A glutamate sits in the middle of a helical face of PhoU, the phosphate-specific transport system accessory protein from Cyanophyceae, with leucines beside it and more charged side chains farther out. This face is the target site, and an 85-residue minibinder meets it with its second and third helices.

Target sequence: MRLNVTKSWSEAVATHFERQLQRLRSDLLRLGTLVESACQLAYGVLIERHLLSVEQLIQRERDIDRSAQELNREAIALLTLQAPVAEDLRFLVMLSHLCRDLERIGDYALEIGRAGQTLLRYPPPPCLEDIRVMFQRSQLLLSEALSAIANLDPEVGLALANCDDAVDADYQRLYERLCTPLDPQEPVELRLILLLLIRNLERIGDHAVTIGQRVCFIVRGEDP

Starting binder sequence: MSERERVARRLIRHVERVAPRLAREEKPEARLFRLRIGRMARNGDSVEEILARARWVASIMEGDARVRGSRSALAFAEAIRSVDR

Predicted complex (target, then binder):
């Protein structure tokens, strides 16, 4: 009888903290899903040239901002009340950083979608296929970053951390192409929009790489 | 061994034979692919879902091969495609 009451009290305390951690993990993954959706909507505007996706993208970015702020507030509250140790401490500390990375990816997706909307005034630029490939790589990296978070998988995190060269190479190749246009009559505005696009795509990739590093820190206590 | 596990093992084996041998710059992407496909099989994702993921990665690698002239990206994509028939 008394052992059951004592065990139930200990299980209730542990279950409460674990339930709060699981809620934060679930909310973080929901935030990641919103960000993935924002990137898909931006892809629709830029690559598929779907104008209607812009309205959804604006709303998705607002949802991302709200979700990230609430999640960060909850993480700070849990840190303050519970004094967690080891991996739980590292997770809660890194949660604020993960929210910021994801929120910034959402911001870049919106900027890409707005630029894509402006590009509708022009015929598809010749480099759009190169941009499509760069975009798809960024989406792949984001998908793997979310998997690393979902599973707290340091091996995925390490592999992501090693992808920065590919992201940089995509950016450098397209930058050089934009500096030497095949058509000298190409509007300067078009080239400036395209430069901003590839910079924002690079930044999405950079944040996915950084998320990988943060997962490694959460699990192993050190950066790769 | 389940069908999903057989498909995942075959995909991983083909990619590992080709990608690590052919190009360093493809190595992190091959590692990500192996880790993802293996987890999908362990988590009980369907054969269709595993193959859909593999096809998506193959299309990205085919795009990279076209844009960058990467022989290793092409070999990576072909290894995936050979499992899909």
């Amino acid at each position: 009888m008394r052992l059951n009451v004592t065990k139930s009290w200990s299980e209730a305390v542990a279950t409460h903290f674990e339930r709060q951690l699981q809620r934060l993990r679930s909310d973080l993954l929901r935030l990641g899903t919103l960000v993935e959706s924002a990137c898909q909507l931006a892809y629709g505007v830029l690559i598929e040239r779907h104008l209607l996706s812009v309205e959804q993208l604006i709303q998705r970015e607002r949802d991302i901002d709200r979700s990230a702020q609430e999640l960060n507030r909850e993480a700070i509250a849990l840190l303050t009340l519970q004094a967690p140790v080891a991996e739980d401490l590292r997770f809660l500390v890194m949660l604020s950083h993960l929210c910021r990375d994801l929120e910034r990816i959402g911001d870049y997706a919106l900027e890409i979608g707005r630029a894509g909307q402006t590009l509708l005034r022009y015929p598809p630029p010749p480099c759009l296929e190169d941009i499509r490939v760069m975009f798809q790589r960024s989406q792949l990296l984001l998908s793997e970053a979310l998997s690393a978070i979902a599973n707290l998988d340091p091996e995925v995190g390490l592999a992501l951390a090693n992808c920065d060269d590919a992201v940089d190479a995509d950016y450098q190749r397209l930058y050089e192409r934009l500096c030497t246009p095949l058509d000298p009559q190409e509007p300067v505005e078009l080239r400036l929009i395209l430069l901003l696009l590839i910079r924002n795509l690079e930044r999405i990739g950079d944040h996915a790489v950084t998320i990988g590093q943060r997962v490694c820190f959460i699990v192993r206590g050190e950066d790769p | 061994m389940s069908e999903r596990e057989r498909v995942a093992r075959r995909l991983i084996r083909h990619v590992e034979r080709v990608a690590p041998r052919l190009a360093r710059e493809e190595k992190p992407e091959a590692r990500l692919f192996r880790l993802r496909i293996g987890r999908m099989a362990r988590n009980g994702d369907s054969v269709e879902e595993i193959l859909a993921r593999a096809r998506w990665v193959a299309s990205i690698m085919e795009g990279d091969a076209r844009v960058r002239g990467s022989r290793s990206a092409l070999a990576f994509a072909e290894a995936i495609r050979s499992v899909d028939r």

That glutamate is target E144, which pairs with binder R36 and R53 in the starting design. All structures and changes in binding here come from computation, not experiment. Each variant is made from, and compared with, the best design so far, called the parent.

## Variant 1

Q: What does R66K, on binder helix 3, do?

A: Predicted binding is essentially unchanged. R66 forms a salt bridge with target E129 but also lies near the positive target R132. Lysine only grazes E129, so the lost attraction and lost repulsion may cancel. The starting design remains the parent.

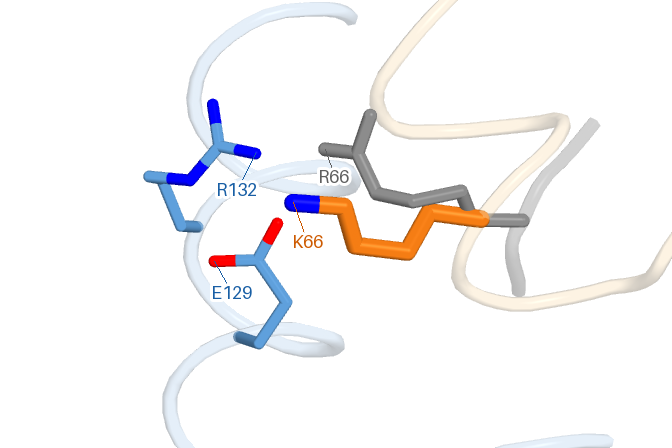
R66K beside target E129 and R132, with the old side chain gray, the new one orange and target residues blue. Here and below, any dashes link polar atoms that lie close in one sampled model; the discussion ignores those that don't recur across predictions.

## Variant 2

Q: How does the binder fare with R39N/W56S/G63V, spanning helices 2 and 3?

A: It is predicted to bind far worse and is discarded. N39 gives up arginine's hydrogen bond to target N151 and salt bridge to D153. Serine cannot replace the packing of W56 against target Q139, L140 and S143. V63 gains contact with target V133, but binder V67 loses it. Removing the large ring is a plausible cause, though no mutation is isolated.

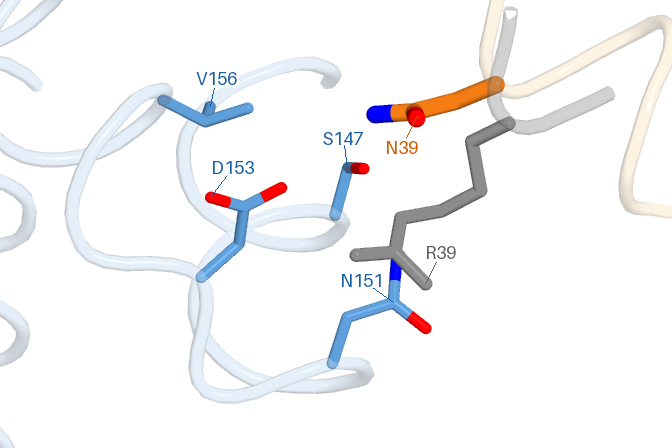
R39N with target S147, N151, D153 and V156.

## Variant 3

Q: What follows from L32V/R39L, both on helix 2?

A: Predicted binding is much weaker, so the parent stays. L32 lies against target E144, V156, A159 and L160, whereas the shorter valine misses V156 and L160. L39 still touches target N151 but can form neither a hydrogen bond nor a salt bridge. Poorer coverage of the hydrophobic patch may explain much of the loss.

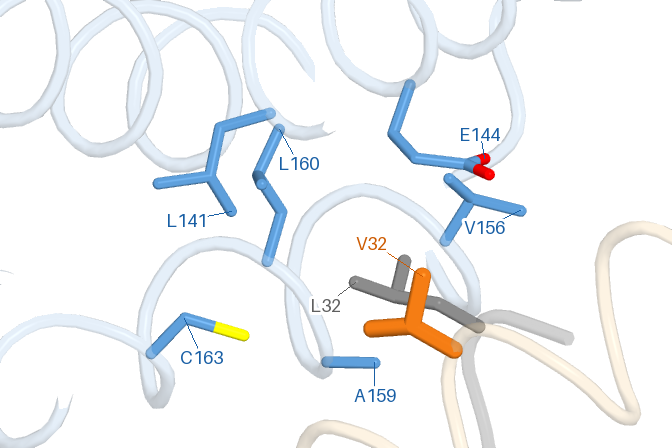
L32V among target L141, E144, V156, A159, L160 and C163.

## Variant 4

Q: What is the effect of R21E/D64E/A75L, on helices 1, 3 and 4?

A: The predicted effect is positive, and this variant becomes the parent. E64 keeps the salt bridge to target R137 and, being one methylene longer, also rests against target V133. Binder positions 21 and 75 have no lasting contact with the target before or after. The added reach is the visible gain, but the credit belongs to the set.

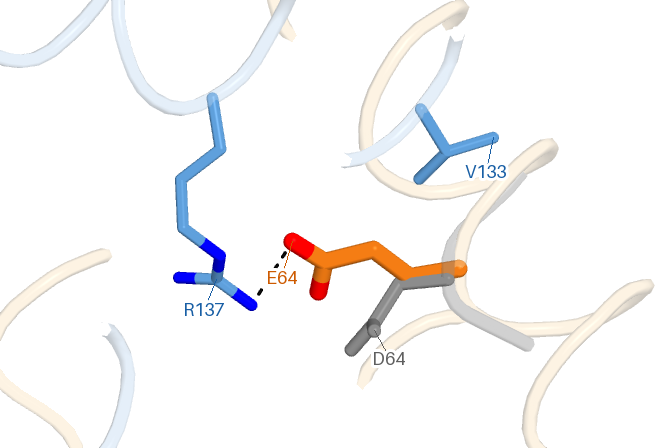
D64E with target V133 and R137.

## Variant 5

Q: How does R39T/W56Y/I60S, on helices 2 and 3, compare?

A: It is level with the parent by the score and is not kept. T39 only skims target N151 and D153, while binder N43 picks up a hydrogen bond to N151. Y56 retains packing on target L140, and S60 on target Q136. This suggests that R39 is replaceable and that a smaller aromatic ring can serve at position 56.

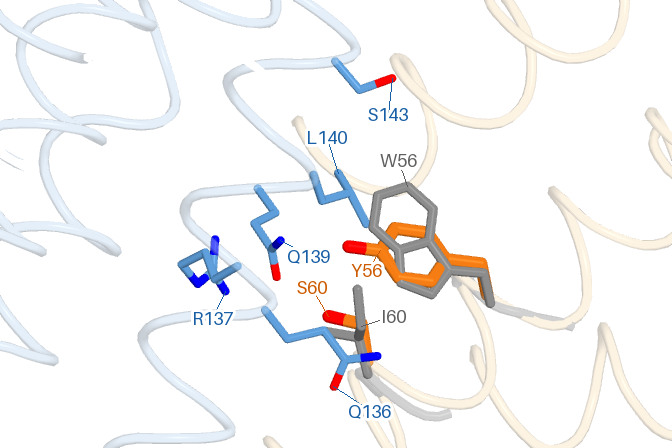
W56Y and I60S with target Q136, R137, Q139, L140 and S143.

## Variant 6

Q: What happens with R36W alone, on helix 2?

A: It is predicted to diminish binding greatly and is dropped. R36 donates a hydrogen bond to target S143 and lies along E144, forming a salt bridge. With tryptophan, the binder cannot be placed reliably on the target. A rigid, uncharged ring probably suits this polar spot poorly.

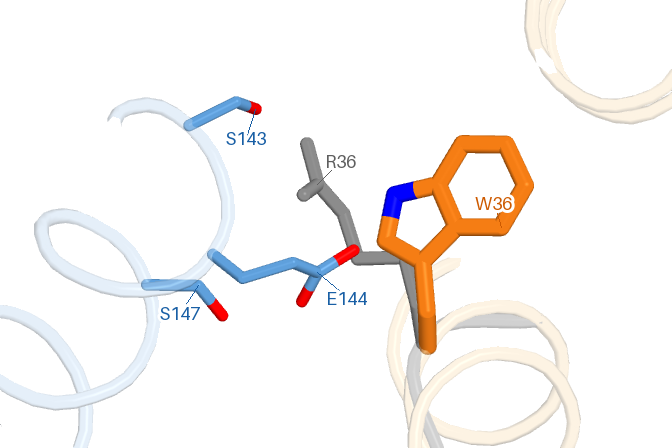
R36W laid onto the parent's pose, near target S143, E144 and S147.

## Variant 7

Q: What comes of L32E/R36Q on helix 2 together with R68W on helix 3?

A: The variant is far inferior by the score and is set aside. The binder shifts to another pose, where E32 and Q36 merely brush target L81. W68, in place of an arginine paired with target D170, settles among target A68, Q69, N72, S96, C99 and R100. Putting an acid near target E144 while removing a positive partner plausibly spoils the original site.

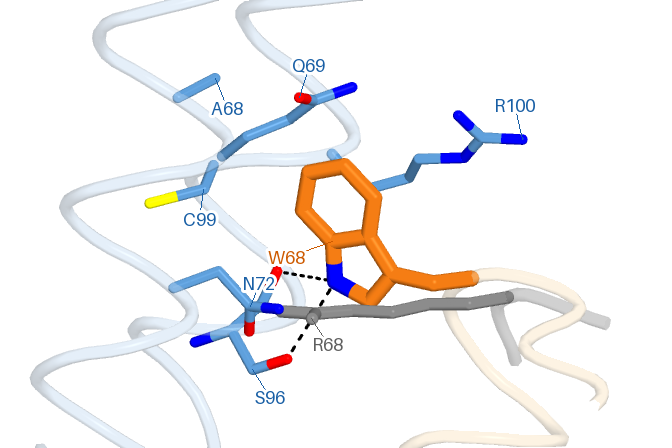
R68W with target A68, Q69, N72, S96, C99 and R100, the parent laid onto the variant's pose.

## Variant 8

Q: How does helix 2 respond to R36L?

A: The predicted effect is strongly negative, and the parent stands. Leucine offers no hydrogen bond to target S143 and no charge for E144, and no dependable bound arrangement emerges. Since leucine is much smaller than tryptophan, lost polar chemistry explains both results better than bulk does.

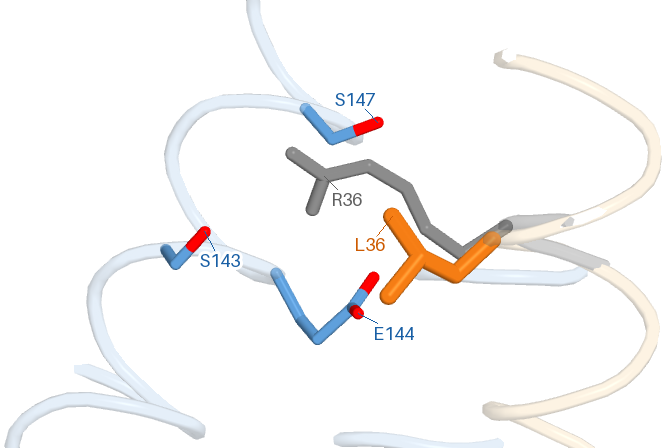
R36L overlaid on the parent's pose, with target S143, E144 and S147.

## Variant 9

Q: Where does E29Q/L32K/R66M, on helices 2 and 3, lead?

A: Predicted binding is far weaker, and nothing is carried forward. The binder docks differently: K32 abandons leucine's patch for target D164, D168, E202 and D206, and Q29 hydrogen-bonds to target R199 instead of pairing with R137. M66 loses touch with target E129. The lysine's charge may drive the move, and its new salt bridges evidently do not compensate.

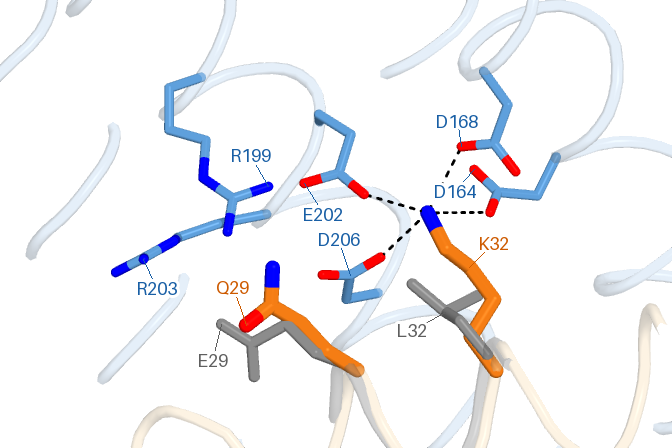
L32K and E29Q with target D164, D168, R199, E202, R203 and D206, the parent laid onto the variant's pose.

## Variant 10

Q: What does R53H do on helix 3?

A: The predicted effect is neutral, so R53 stays. Histidine loses the hydrogen bond to target S143 and the salt bridge to E144, while binder V57 gains packing on target L140. Although R53 and R36 share these polar partners, R53 appears much easier to replace.

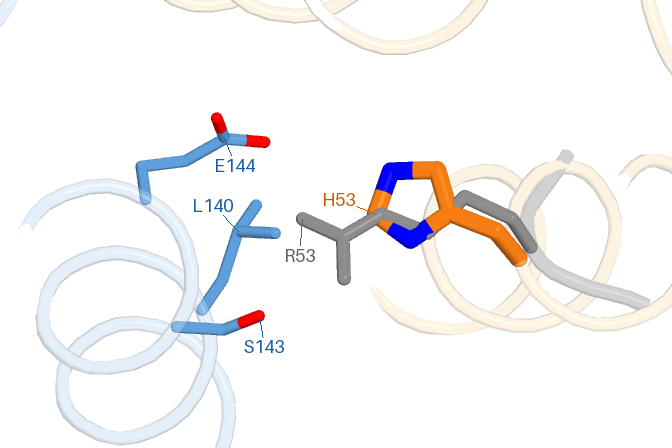
R53H near target L140, S143 and E144.

## Variant 11

Q: How does R36L/E64V, on helices 2 and 3, perform?

A: It is predicted to bind much worse and is rejected. The mutations remove the binder charges that pair with target E144 and R137, and the binder's placement becomes uncertain. R36L does similar damage alone, so little can be learned about V64.

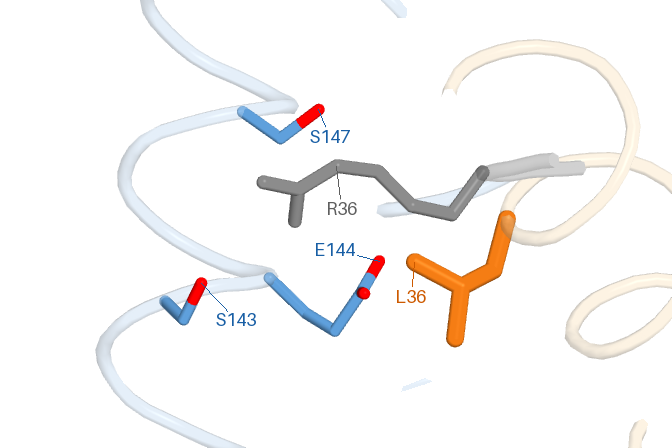
R36L with target S143, E144 and S147.

## Variant 12

Q: What results from V47A, on helix 3?

A: It is predicted to boost binding and joins the parent. Neither valine nor alanine here holds any contact with the target. Elsewhere, binder L32 gains packing on target V156, and binder R39 loses its hydrogen bond to target N151. A small shift of the helices is possible, but the contacts do not clearly explain the gain.

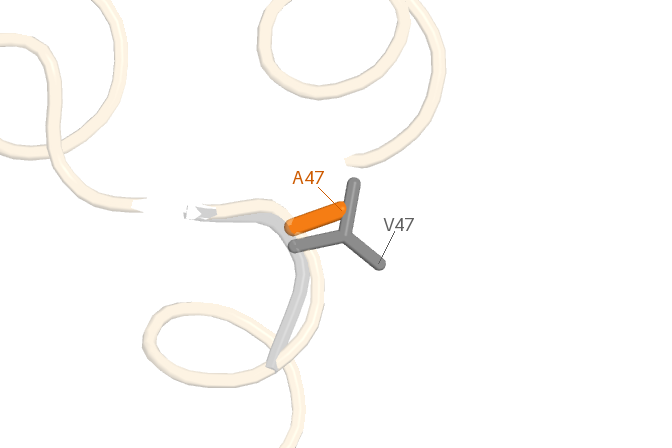
V47A, with no target residue near enough to draw.

## Variant 13

Q: What about E49D/E64D, which shortens two acids on helix 3?

A: Predicted binding is weaker, so both glutamates stay. Binder position 49 is off the interface either way. D64 keeps the salt bridge to target R137 but no longer reaches V133, and binder W56 slips off target S143. Together with variant 4, this hints that length helps at position 64, though neither isolates it.

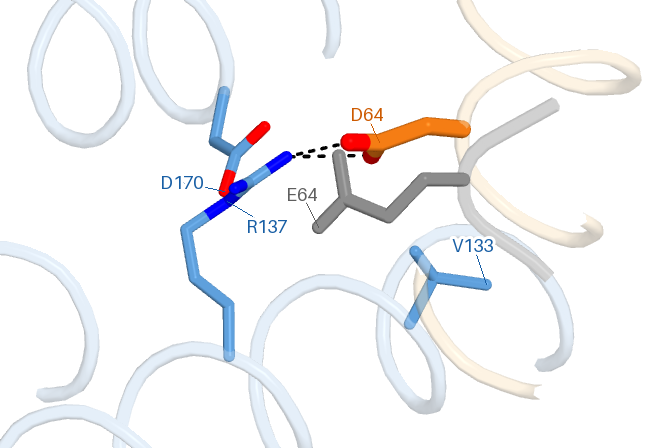
E64D with target V133, R137 and D170.

## Variant 14

Q: How does L32K/R53I, on helices 2 and 3, turn out?

A: It is greatly inferior by the score and goes no further. No trustworthy pose remains to replace the packing of L32 or the polar bonds of R53. Because position 53 tolerates histidine, suspicion falls mainly on placing a charge against target V156, A159 and L160, although isoleucine is untested alone.

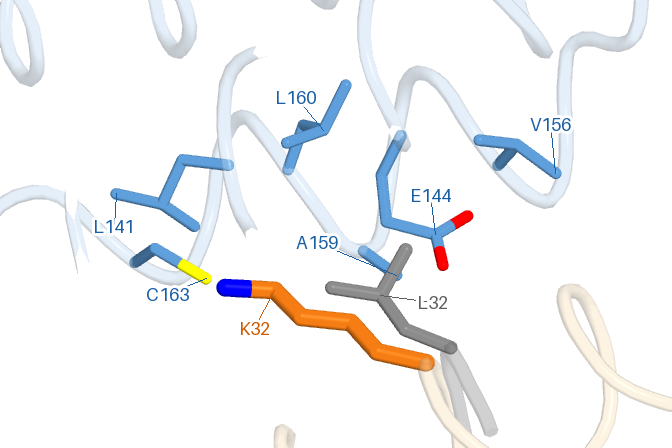
L32K laid onto the parent's pose, among target L141, E144, V156, A159, L160 and C163.

## Variant 15

Q: What is the outcome of R36Q/R66E, on helices 2 and 3?

A: The pair is predicted to diminish binding and is not adopted. Q36 trades arginine's bonds with target S143 and E144 for a hydrogen bond to S147. E66 faces target E129 with a like charge, and either change could be costly. The binder stays on its site, perhaps because glutamine can still hydrogen-bond there.

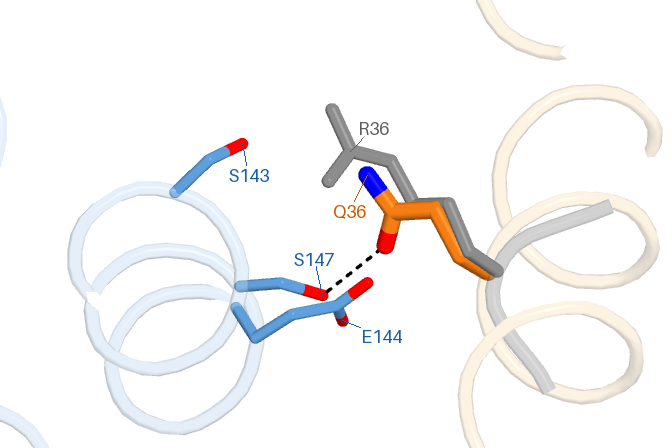
R36Q beside target S143, E144 and S147.

## Variant 16

Q: What happens when R39S/R68K replaces arginines on helices 2 and 3?

A: The variant is predicted to bind about as well, and the parent is retained. S39 loses the salt bridge to target D153 but hydrogen-bonds to N151. K68 preserves the salt bridge to target D170 and the packing on R173. Each replacement seems to cover enough of the arginine's role.

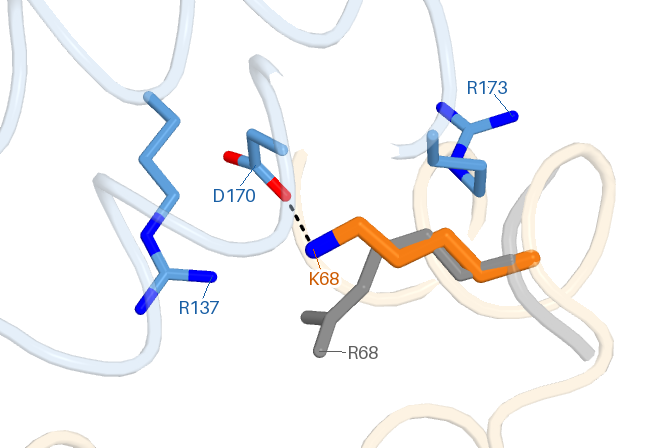
R68K with target R137, D170 and R173.

## Variant 17

Q: How does H14A/E29Y, on helices 1 and 2, fare?

A: It is superior by the score and becomes the parent. E29 offers only a salt bridge to target R137. Tyrosine hydrogen-bonds to that arginine and packs against it and target L140, L141, C163 and A166. Nearby, binder R24 and E26 gain salt bridges to target D165 and R137, respectively. The ring's coverage of nonpolar surface is the likely benefit, but H14A, away from the interface, may contribute.

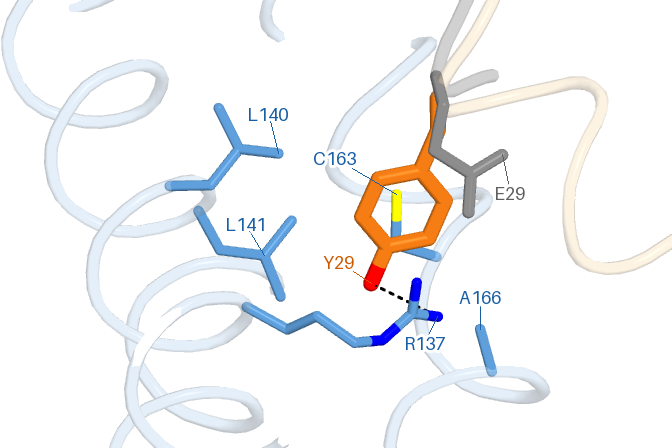
E29Y among target R137, L140, L141, C163 and A166.

## Variant 18

Q: What does the charge reversal E64K do on helix 3?

A: Predicted binding hardly changes, and E64 is kept. Lysine loses the salt bridge and packing with target R137 and sets a like charge beside it, so the contacts explain this tolerance poorly. Relief of repulsion from target D170 may offset the loss.

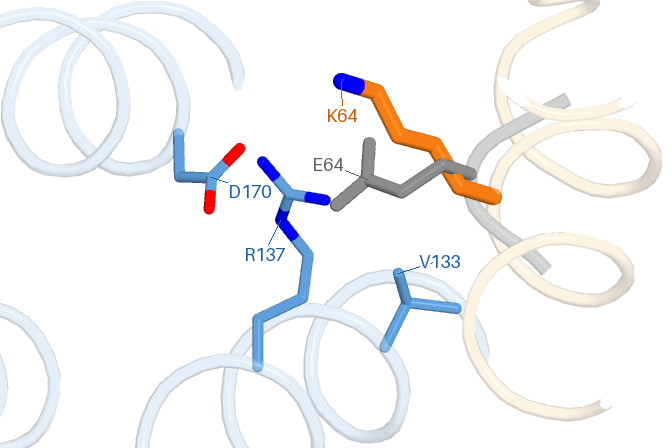
E64K near target V133, R137 and D170.

## The final design

The best design is variant 17, which carries H14A/R21E/E29Y/V47A/D64E/A75L. It is predicted to bind far better than the start, and its interface is modelled with confidence.

Final binder sequence: MSERERVARRLIRAVERVAPELAREEKPYARLFRLRIGRMARNGDSAEEILARARWVASIMEGEARVRGSRSALLFAEAIRSVDR

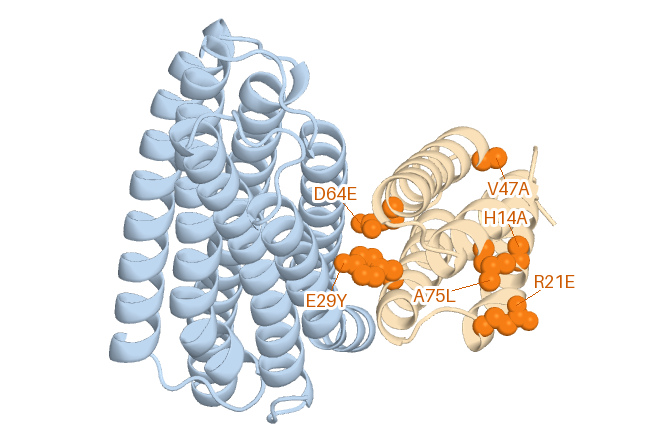
The final complex, with the target pale blue, the binder pale orange and side chains that differ from the start as orange spheres.

## What this target wants

On binder helix 2, the predictions favor arginine at 36 for target S143 and E144, leucine at 32 for target V156, A159 and L160, and probably tyrosine at 29 for the surface around target R137 and L141. The evidence is firmest for R36, where single mutations isolate the effect.

On helix 3, they lean toward an aromatic ring at 56 over target L140 and a long side chain of either charge at 64, and they favor alanine over valine at 47, outside the interface. Binder positions 39, 53, 60, 66 and 68 accept some substitutions, so a salt bridge in a model is not necessarily an important one.

The predictions argue against hydrophobic replacements for R36 and, on the evidence of combined mutations, against shortening or charging L32 or cutting W56 down to a small polar residue.